Interviewer: A tryptophan sits on a strand of this target, among the helices and loops of the binding site. The target is a DUF2487 domain-containing protein from Bacillales: MNWNSQDMDTYFQQKDYIDTLLVPLLKLETAPEALKGSSSATEFLMHLSSFIETQFRGRMMVLPPFTYTQSTNLQEMSNVLSKDLQLMDFKHIFYLTTDRTWTDVEIEGEIIWLPSIPLESMDKQLRNTVIEDQLRQVLPLFTKKWTE

The starting design is a 77-residue minibinder: MDFDEFIDRLARELGVDDSFFRQLYKALKDILEDDYGDDDYELFMIFATFARASGNPELQDNPKEFFEKFMEFAREQ

A model of the two together, with the target as the first chain:
Amino acid sequence: MNWNSQDMDTYFQQKDYIDTLLVPLLKLETAPEALKGSSSATEFLMHLSSFIETQFRGRMMVLPPFTYTQSTNLQEMSNVLSKDLQLMDFKHIFYLTTDRTWTDVEIEGEIIWLPSIPLESMDKQLRNTVIEDQLRQVLPLFTKKWTE
Amino acid sequence: MDFDEFIDRLARELGVDDSFFRQLYKALKDILEDDYGDDDYELFMIFATFARASGNPELQDNPKEFFEKFMEFAREQ
């Protein structure tokens, strides 16, 4: 389910079953030479998040992307974010990012890092095939955690 | 051998559409031009994704050899 008023009504009706939070972590790079790469990574992250939501909408709440910039201290941001998300009392928290620097950050929950794939360089058929492959790589990470 | 000849031969030998390899090359080159940080691990993960998407067993089983060849062309252009 997504962060909107209609899905929130569903969440409160099904709270015992909606036990997993997915947090997209979106790096906004503002340097002129990085704008194209940053926008491409944004498209990839949001498309992948949307497909993951569709697979698990009966168990997962997807947050709006948490956006930060190249100057953000990730450890400080992660400390604040973890503290506030604990208030929601979700059993499982996953962070989805294309920014590899998150792999060095200590945070409660699971970091899923994937390299950004430039979907805008592909025709529609290849784009769908690539996204489906990425789902096949990522989905076991959720199911494994759910069966531990 | 130039890149077009390489792609045409590879597509014939593997039975994979040559447009697939041209899209892969463009994707890798766009990443290199955006100063993505020349991280071979990230580029290889992207290449491996394309190898799986191709549906070709030889490409999927030997992704490193093909990756190194594609990167050789991508970095020269």
């Amino acid at each position: 389910m997504n962060w909107n008023s209609q899905d929130m009504d569903t969440y409160f009706q099904q709270k015992d079953y909606i036990d997993t939070l997915l947090v997209p972590l979106l790096k906004l790079e503002t340097a002129p030479e990085a704008l194209k790469g940053s926008s491409s990574a944004t498209e990839f992250l949001m498309h992948l998040s949307s497909f993951i939501e569709t697979q698990f909408r009966g168990r997962m709440m997807v947050l709006p992307p948490f956006t930060y910039t190249q100057s953000t201290n990730l450890q400080e941001m992660s400390n604040v974010l973890s503290k506030d998300l604990q208030l929601m009392d979700f059993k499982h928290i996953f962070y989805l990012t294309t920014d590899r620097t998150w792999t060095d950050v200590e945070i409660e929950g699971e970091i899923i890092w994937l390299p950004s794939i430039p979907l805008e360089s592909m025709d529609k058929q290849l784009r769908n095939t690539v996204i489906e492959d990425q789902l096949r790589q990522v989905l076991p990470l959720f199911t494994k955690k759910w069966t531990e | 051998m130039d890149f077009d000849e390489f792609i045409d031969r590879l597509a014939r030998e593997l039975g994979v559409d040559d447009s697939f390899f041209r899209q892969l090359y463009k994707a890798l080159k766009d990443i290199l031009e955006d100063d993505y940080g020349d991280d071979d691990y990230e580029l290889f993960m992207i290449f491996a994704t394309f190898a799986r998407a191709s549906g070709n067993p030889e490409l999927q089983d030997n992704p490193k050899e093909f990756f190194e060849k594609f990167m050789e062309f991508a970095r020269e252009q």

How do they meet?

Designer: The binder's helix 3 runs from that tryptophan, W113, toward the target's D133, while helix 2 lies by the target's P118 and D123. Every structure and outcome here is a model's prediction, plausible but unverified by measurement.

Interviewer: The first mutant is A53Q, in helix 3, where the alanine only grazes the target's L126 and T129. What happens?

Designer: Predicted affinity falls, and the model cannot place the binder reliably. A long polar side chain may fit poorly so near the target's helix.

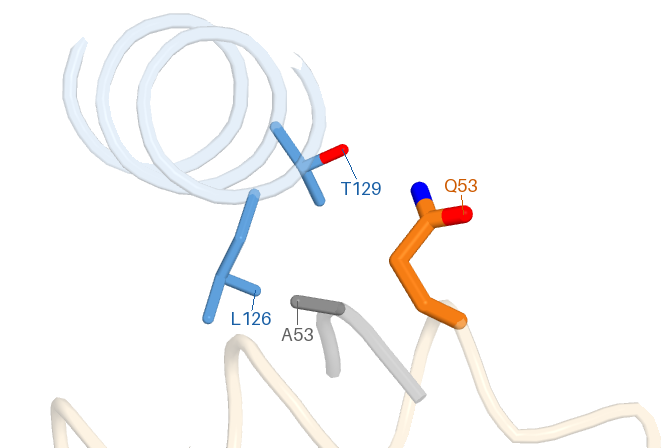
A53Q beside the target's L126 and T129, with the old side chain gray, the new one orange and target residues blue. In every panel, a dashed line is a polar contact in that particular model; only those that persist from model to model count as bonds in the text.

Interviewer: What about D39L with R52Q? The binder's loop residue D39 forms a salt bridge with the target's R100. R52, in helix 3, forms one with the target's D133 and touches Q137.

Designer: The pair lowers predicted affinity and leaves the pose uncertain. Losing the charge pairs is a likely cause, though I cannot divide the blame.

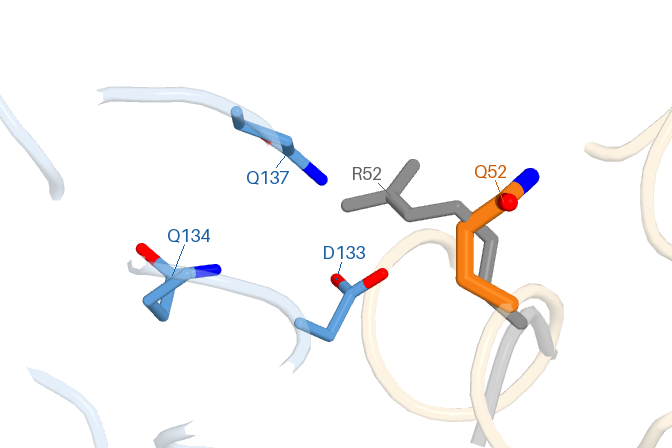
R52Q with the target's D133, Q134 and Q137.

Interviewer: And D34P with Y36Q? The binder's D34, in helix 2, brushes the target's E33, K36 and G37, while its loop residue Y36 has no lasting contact.

Designer: Predicted affinity holds about level, so the start remains the running best. Neither new residue engages the target steadily, and the binder's F20 loses the target's L126. The old residues may have been contributing little.

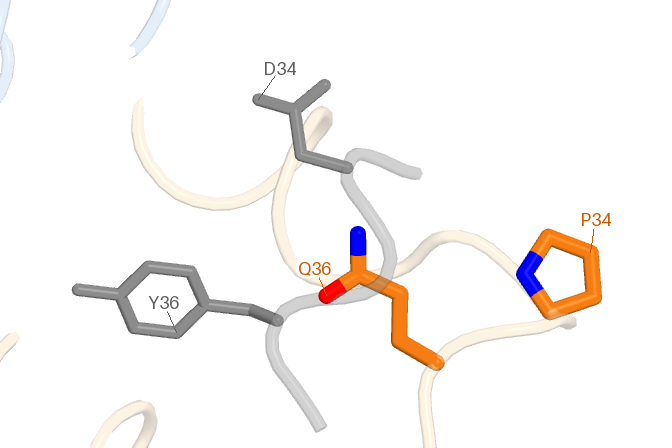
Y36Q and D34P, with the old binder laid onto the new pose and no target residue close enough to draw.

Interviewer: Suppose that same aspartate changes alone, as D34N.

Designer: Predicted affinity rises, and this becomes the running best. N34 rests against the target's K36. An amide of the same size may sit more easily near the target's acidic E33.

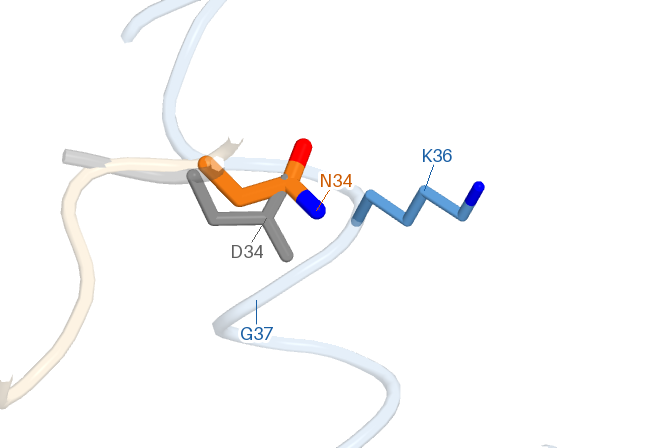
D34N with the target's K36 and G37.

Interviewer: N34Q then lengthens the side chain touching the target's K36. How does it fare?

Designer: It brings a fall in predicted affinity. Q34 loses K36 and only skims the target's E33, so reach seems to matter as well as chemistry. N34 stays.

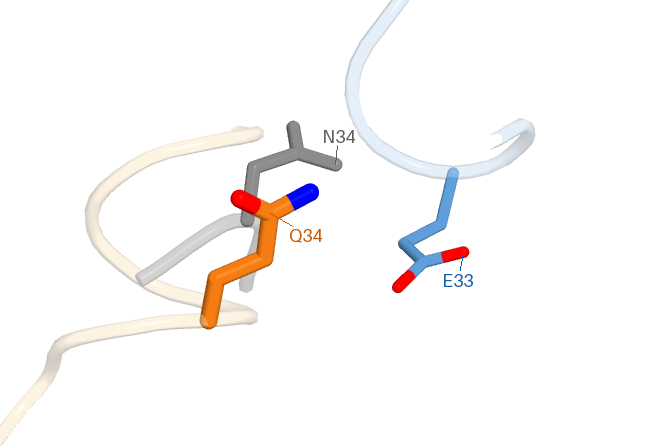
N34Q near the target's E33, with the old binder laid onto the new pose.

Interviewer: Take Q23F, in helix 2. The glutamine hydrogen-bonds to the target's D123, including its backbone, and touches L126.

Designer: Predicted affinity falls sharply, with no trustworthy pose. Phenylalanine cannot make those hydrogen bonds, and its ring may crowd the site.

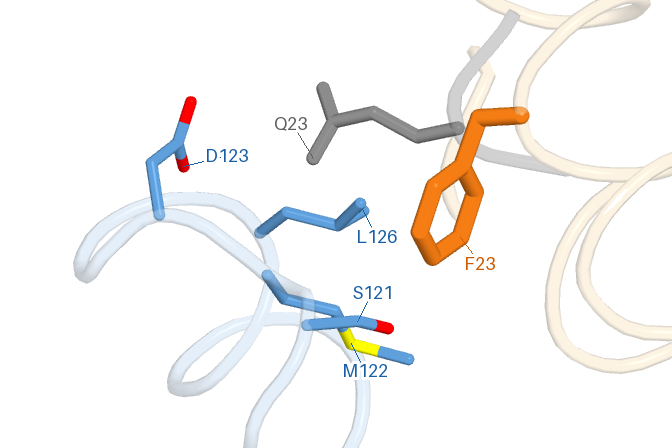
Q23F with the target's S121, M122, D123 and L126.

Interviewer: What does I46P do? That isoleucine in helix 3 lies against the target's P115.

Designer: Here the fall in predicted affinity is large, and the binder's placement is unclear. Proline lacks the backbone hydrogen a helix needs, so it probably distorts helix 3 besides removing a hydrophobic contact.

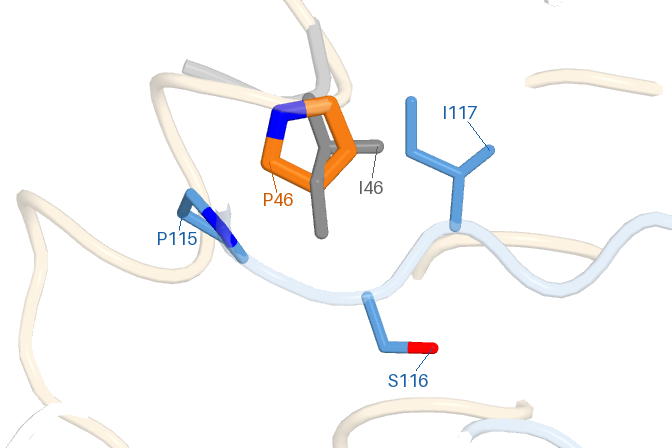
I46P with the target's P115, S116 and I117.

Interviewer: Now E42L, in the same helix. In the running best, the glutamate touches the target's W113 and R100, forming a salt bridge with the latter.

Designer: Predicted affinity falls. L42 contacts the target's P115 instead, and the binder's Y41 loses R100. A new hydrophobic contact apparently cannot replace what the glutamate reaches.

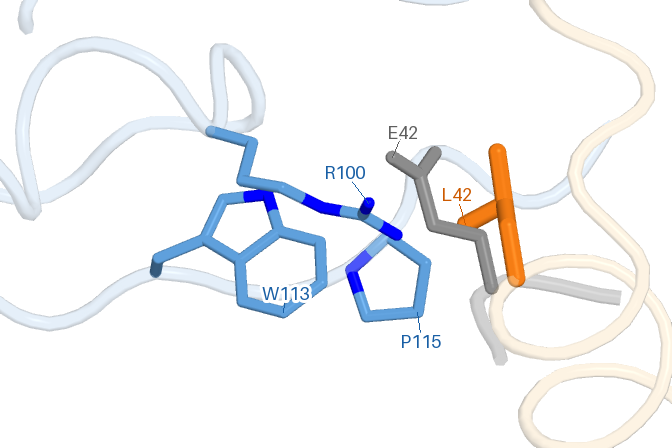
E42L with the target's R100, W113 and P115.

Interviewer: And D39A, at the loop aspartate that pairs with the target's R100?

Designer: That lowers predicted affinity. A39 makes no steady contact. The binder's D38 takes over the bridge to R100, and its E42 gains the target's P115, but the rearrangement seems an incomplete substitute.

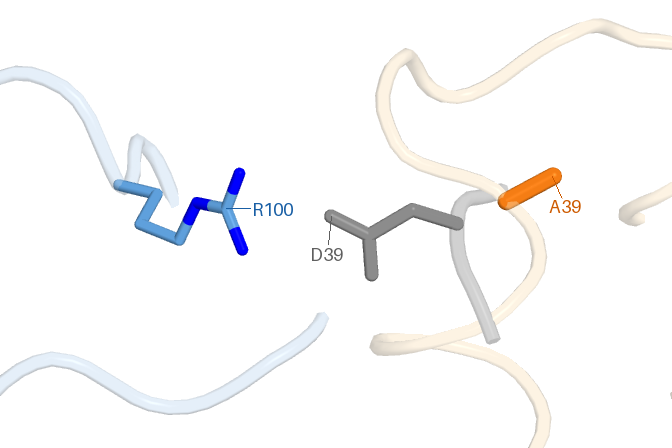
D39A with the target's R100.

Interviewer: R52Y puts an aromatic ring where the arginine meets the target's D133 and Q137. What follows?

Designer: A steep fall in predicted affinity, and the model settles on no dependable arrangement. Tyrosine offers bulk but cannot form the salt bridge, which probably matters here.

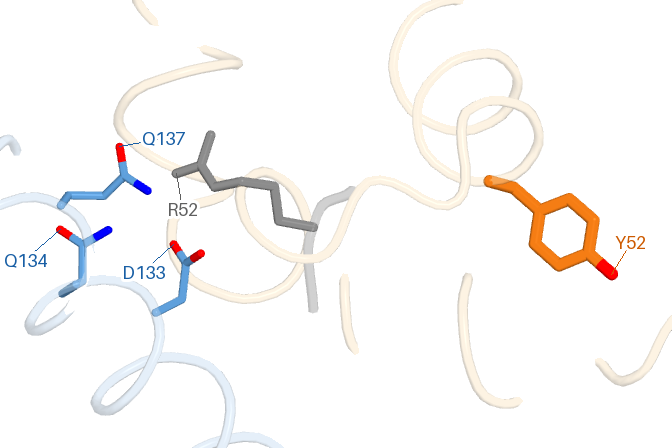
R52Y with the target's D133, Q134 and Q137, the mutant laid onto the earlier design's pose.

Interviewer: How about Q23I, at the glutamine bonded to the target's D123?

Designer: Predicted affinity falls. I23 touches the target's S121 and M122, and the binder's F50 gains I117. However, the binder's F20, D30 and I31 lose the target's L126, S121 and P118, respectively. Both hydrophobic replacements suggest that the hydrogen bonds to D123 help seat helix 2.

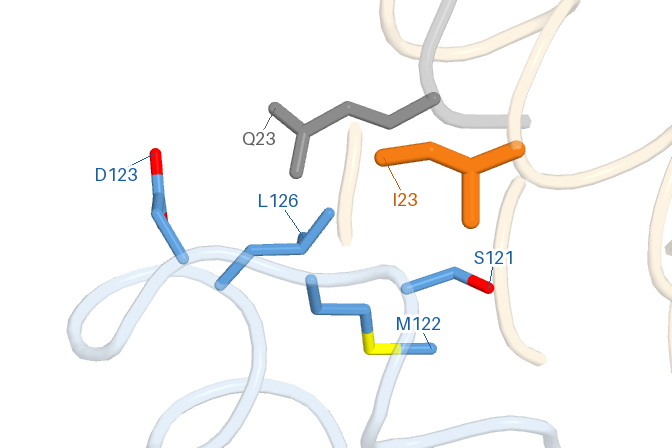
Q23I with the target's S121, M122, D123 and L126.

Interviewer: E42D keeps the charge but shortens the side chain that meets the target's R100 and W113. What is the result?

Designer: Predicted affinity falls a long way, and the pose becomes doubtful. Aspartate may be too short for those partners, and it is also less comfortable in a helix. Together with the leucine mutant, this suggests that both length and charge count.

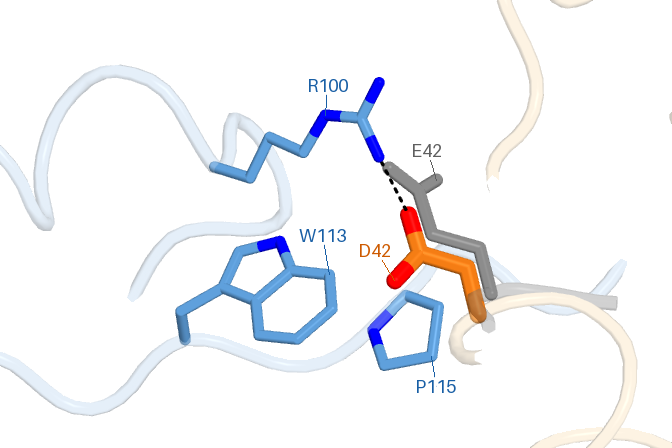
E42D with the target's R100, W113 and P115.

Interviewer: In helix 2, the binder's A27 sits against the target's P118. What does A27M give?

Designer: Essentially unchanged predicted affinity, so it is not kept. M27 still touches P118. The binder's F50 gains the target's V130 while its D30 loses a hydrogen bond to S121, and these may cancel.

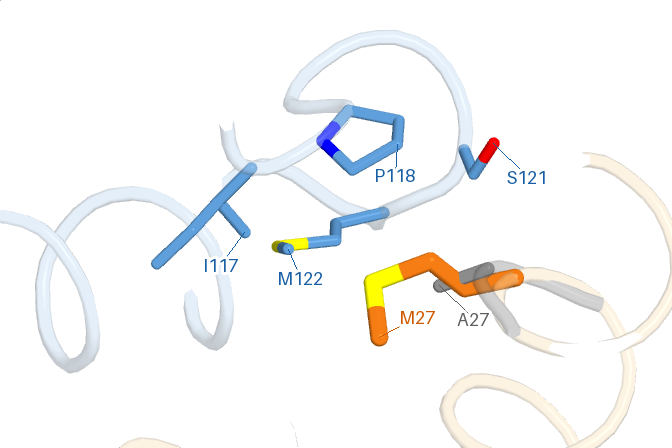
A27M with the target's I117, P118, S121 and M122.

Interviewer: And A27V, against the same proline?

Designer: With valine, predicted affinity rises, and it joins N34 in the running best. V27 keeps the target's P118, and the binder's F50 again gains V130, this time with D30's hydrogen bond intact. A compact side chain may fill the space without disturbing its neighbors.

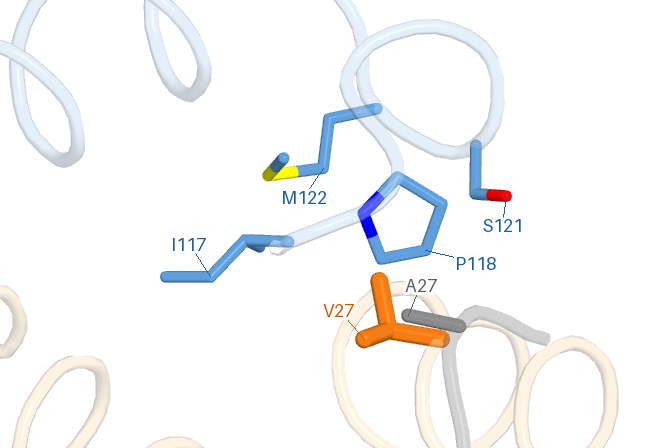
A27V with the target's I117, P118, S121 and M122.

Interviewer: Consider I31V with A53V. The binder's I31, in helix 2, touches the target's P118, and its A53 just brushes T129.

Designer: Predicted affinity rises greatly, and both mutations are carried forward. V31 keeps the target's P118, V53 nestles against T129 and D133, and the binder's K26 gains S121. Valine may fill a gap at 53 that suits glutamine poorly, but neither mutation appears alone, so the credit belongs to the pair.

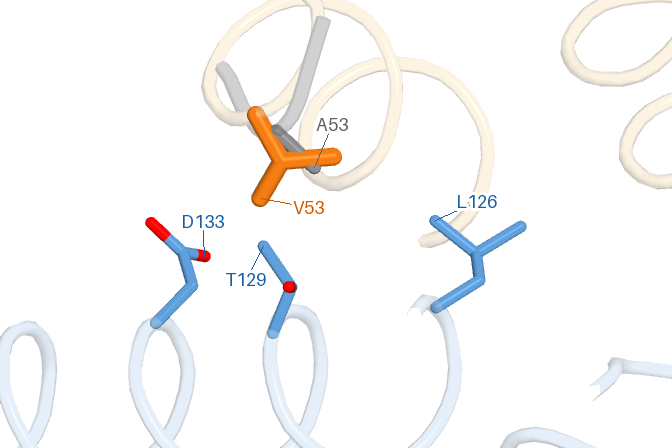
A53V with the target's L126, T129 and D133.

Interviewer: What about R52K with V53D? The arginine bridges to the target's D133 and touches Q137, and the valine contacts T129 and D133.

Designer: Predicted affinity falls heavily, leaving no reliable pose. The binder's D53 could repel the target's D133, and lysine may not reproduce arginine's geometry. Their effects cannot be separated.

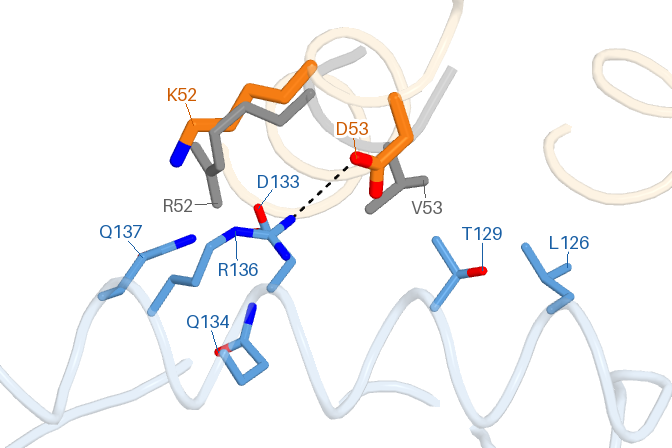
V53D and R52K with the target's L126, T129, D133, R136 and Q137.

Interviewer: Which design is the best overall?

Designer: The one carrying A27V, I31V, D34N and A53V. Its modelled interface is confident, and its predicted affinity is far above the start's. Its sequence is: MDFDEFIDRLARELGVDDSFFRQLYKVLKDVLENDYGDDDYELFMIFATFARVSGNPELQDNPKEFFEKFMEFAREQ

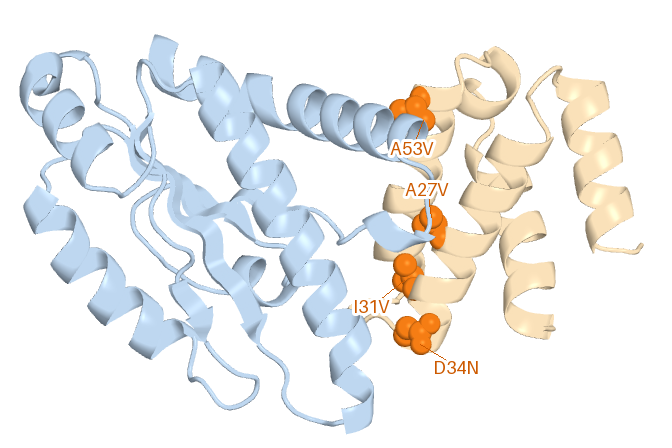
The final complex, with the target pale blue, the binder pale orange and side chains that differ from the start as orange spheres.

Interviewer: So what does this target want from a binder?

Designer: The predictions favor a hydrophobic center with well-matched polar edges. In the center, the binder's M45, I46 and F50 cover target residues including W113, P115, M122 and L126, though of these only I46 is mutated here. Compact valine is favored at binder position 27, against the target's P118, and valines at 31 and 53 are favored as a pair.

At the edges, the binder does best with D39 and the longer E42 near the target's R100 and W113, R52 facing D133, Q23 hydrogen-bonding to D123, and N34 beside K36. The predictions argue against trading those charge pairs and hydrogen bonds for hydrophobic contacts, shortening E42, lengthening N34 or putting proline in the middle of helix 3. They also disfavor glutamine at 53, and probably an acid there next to the target's D133.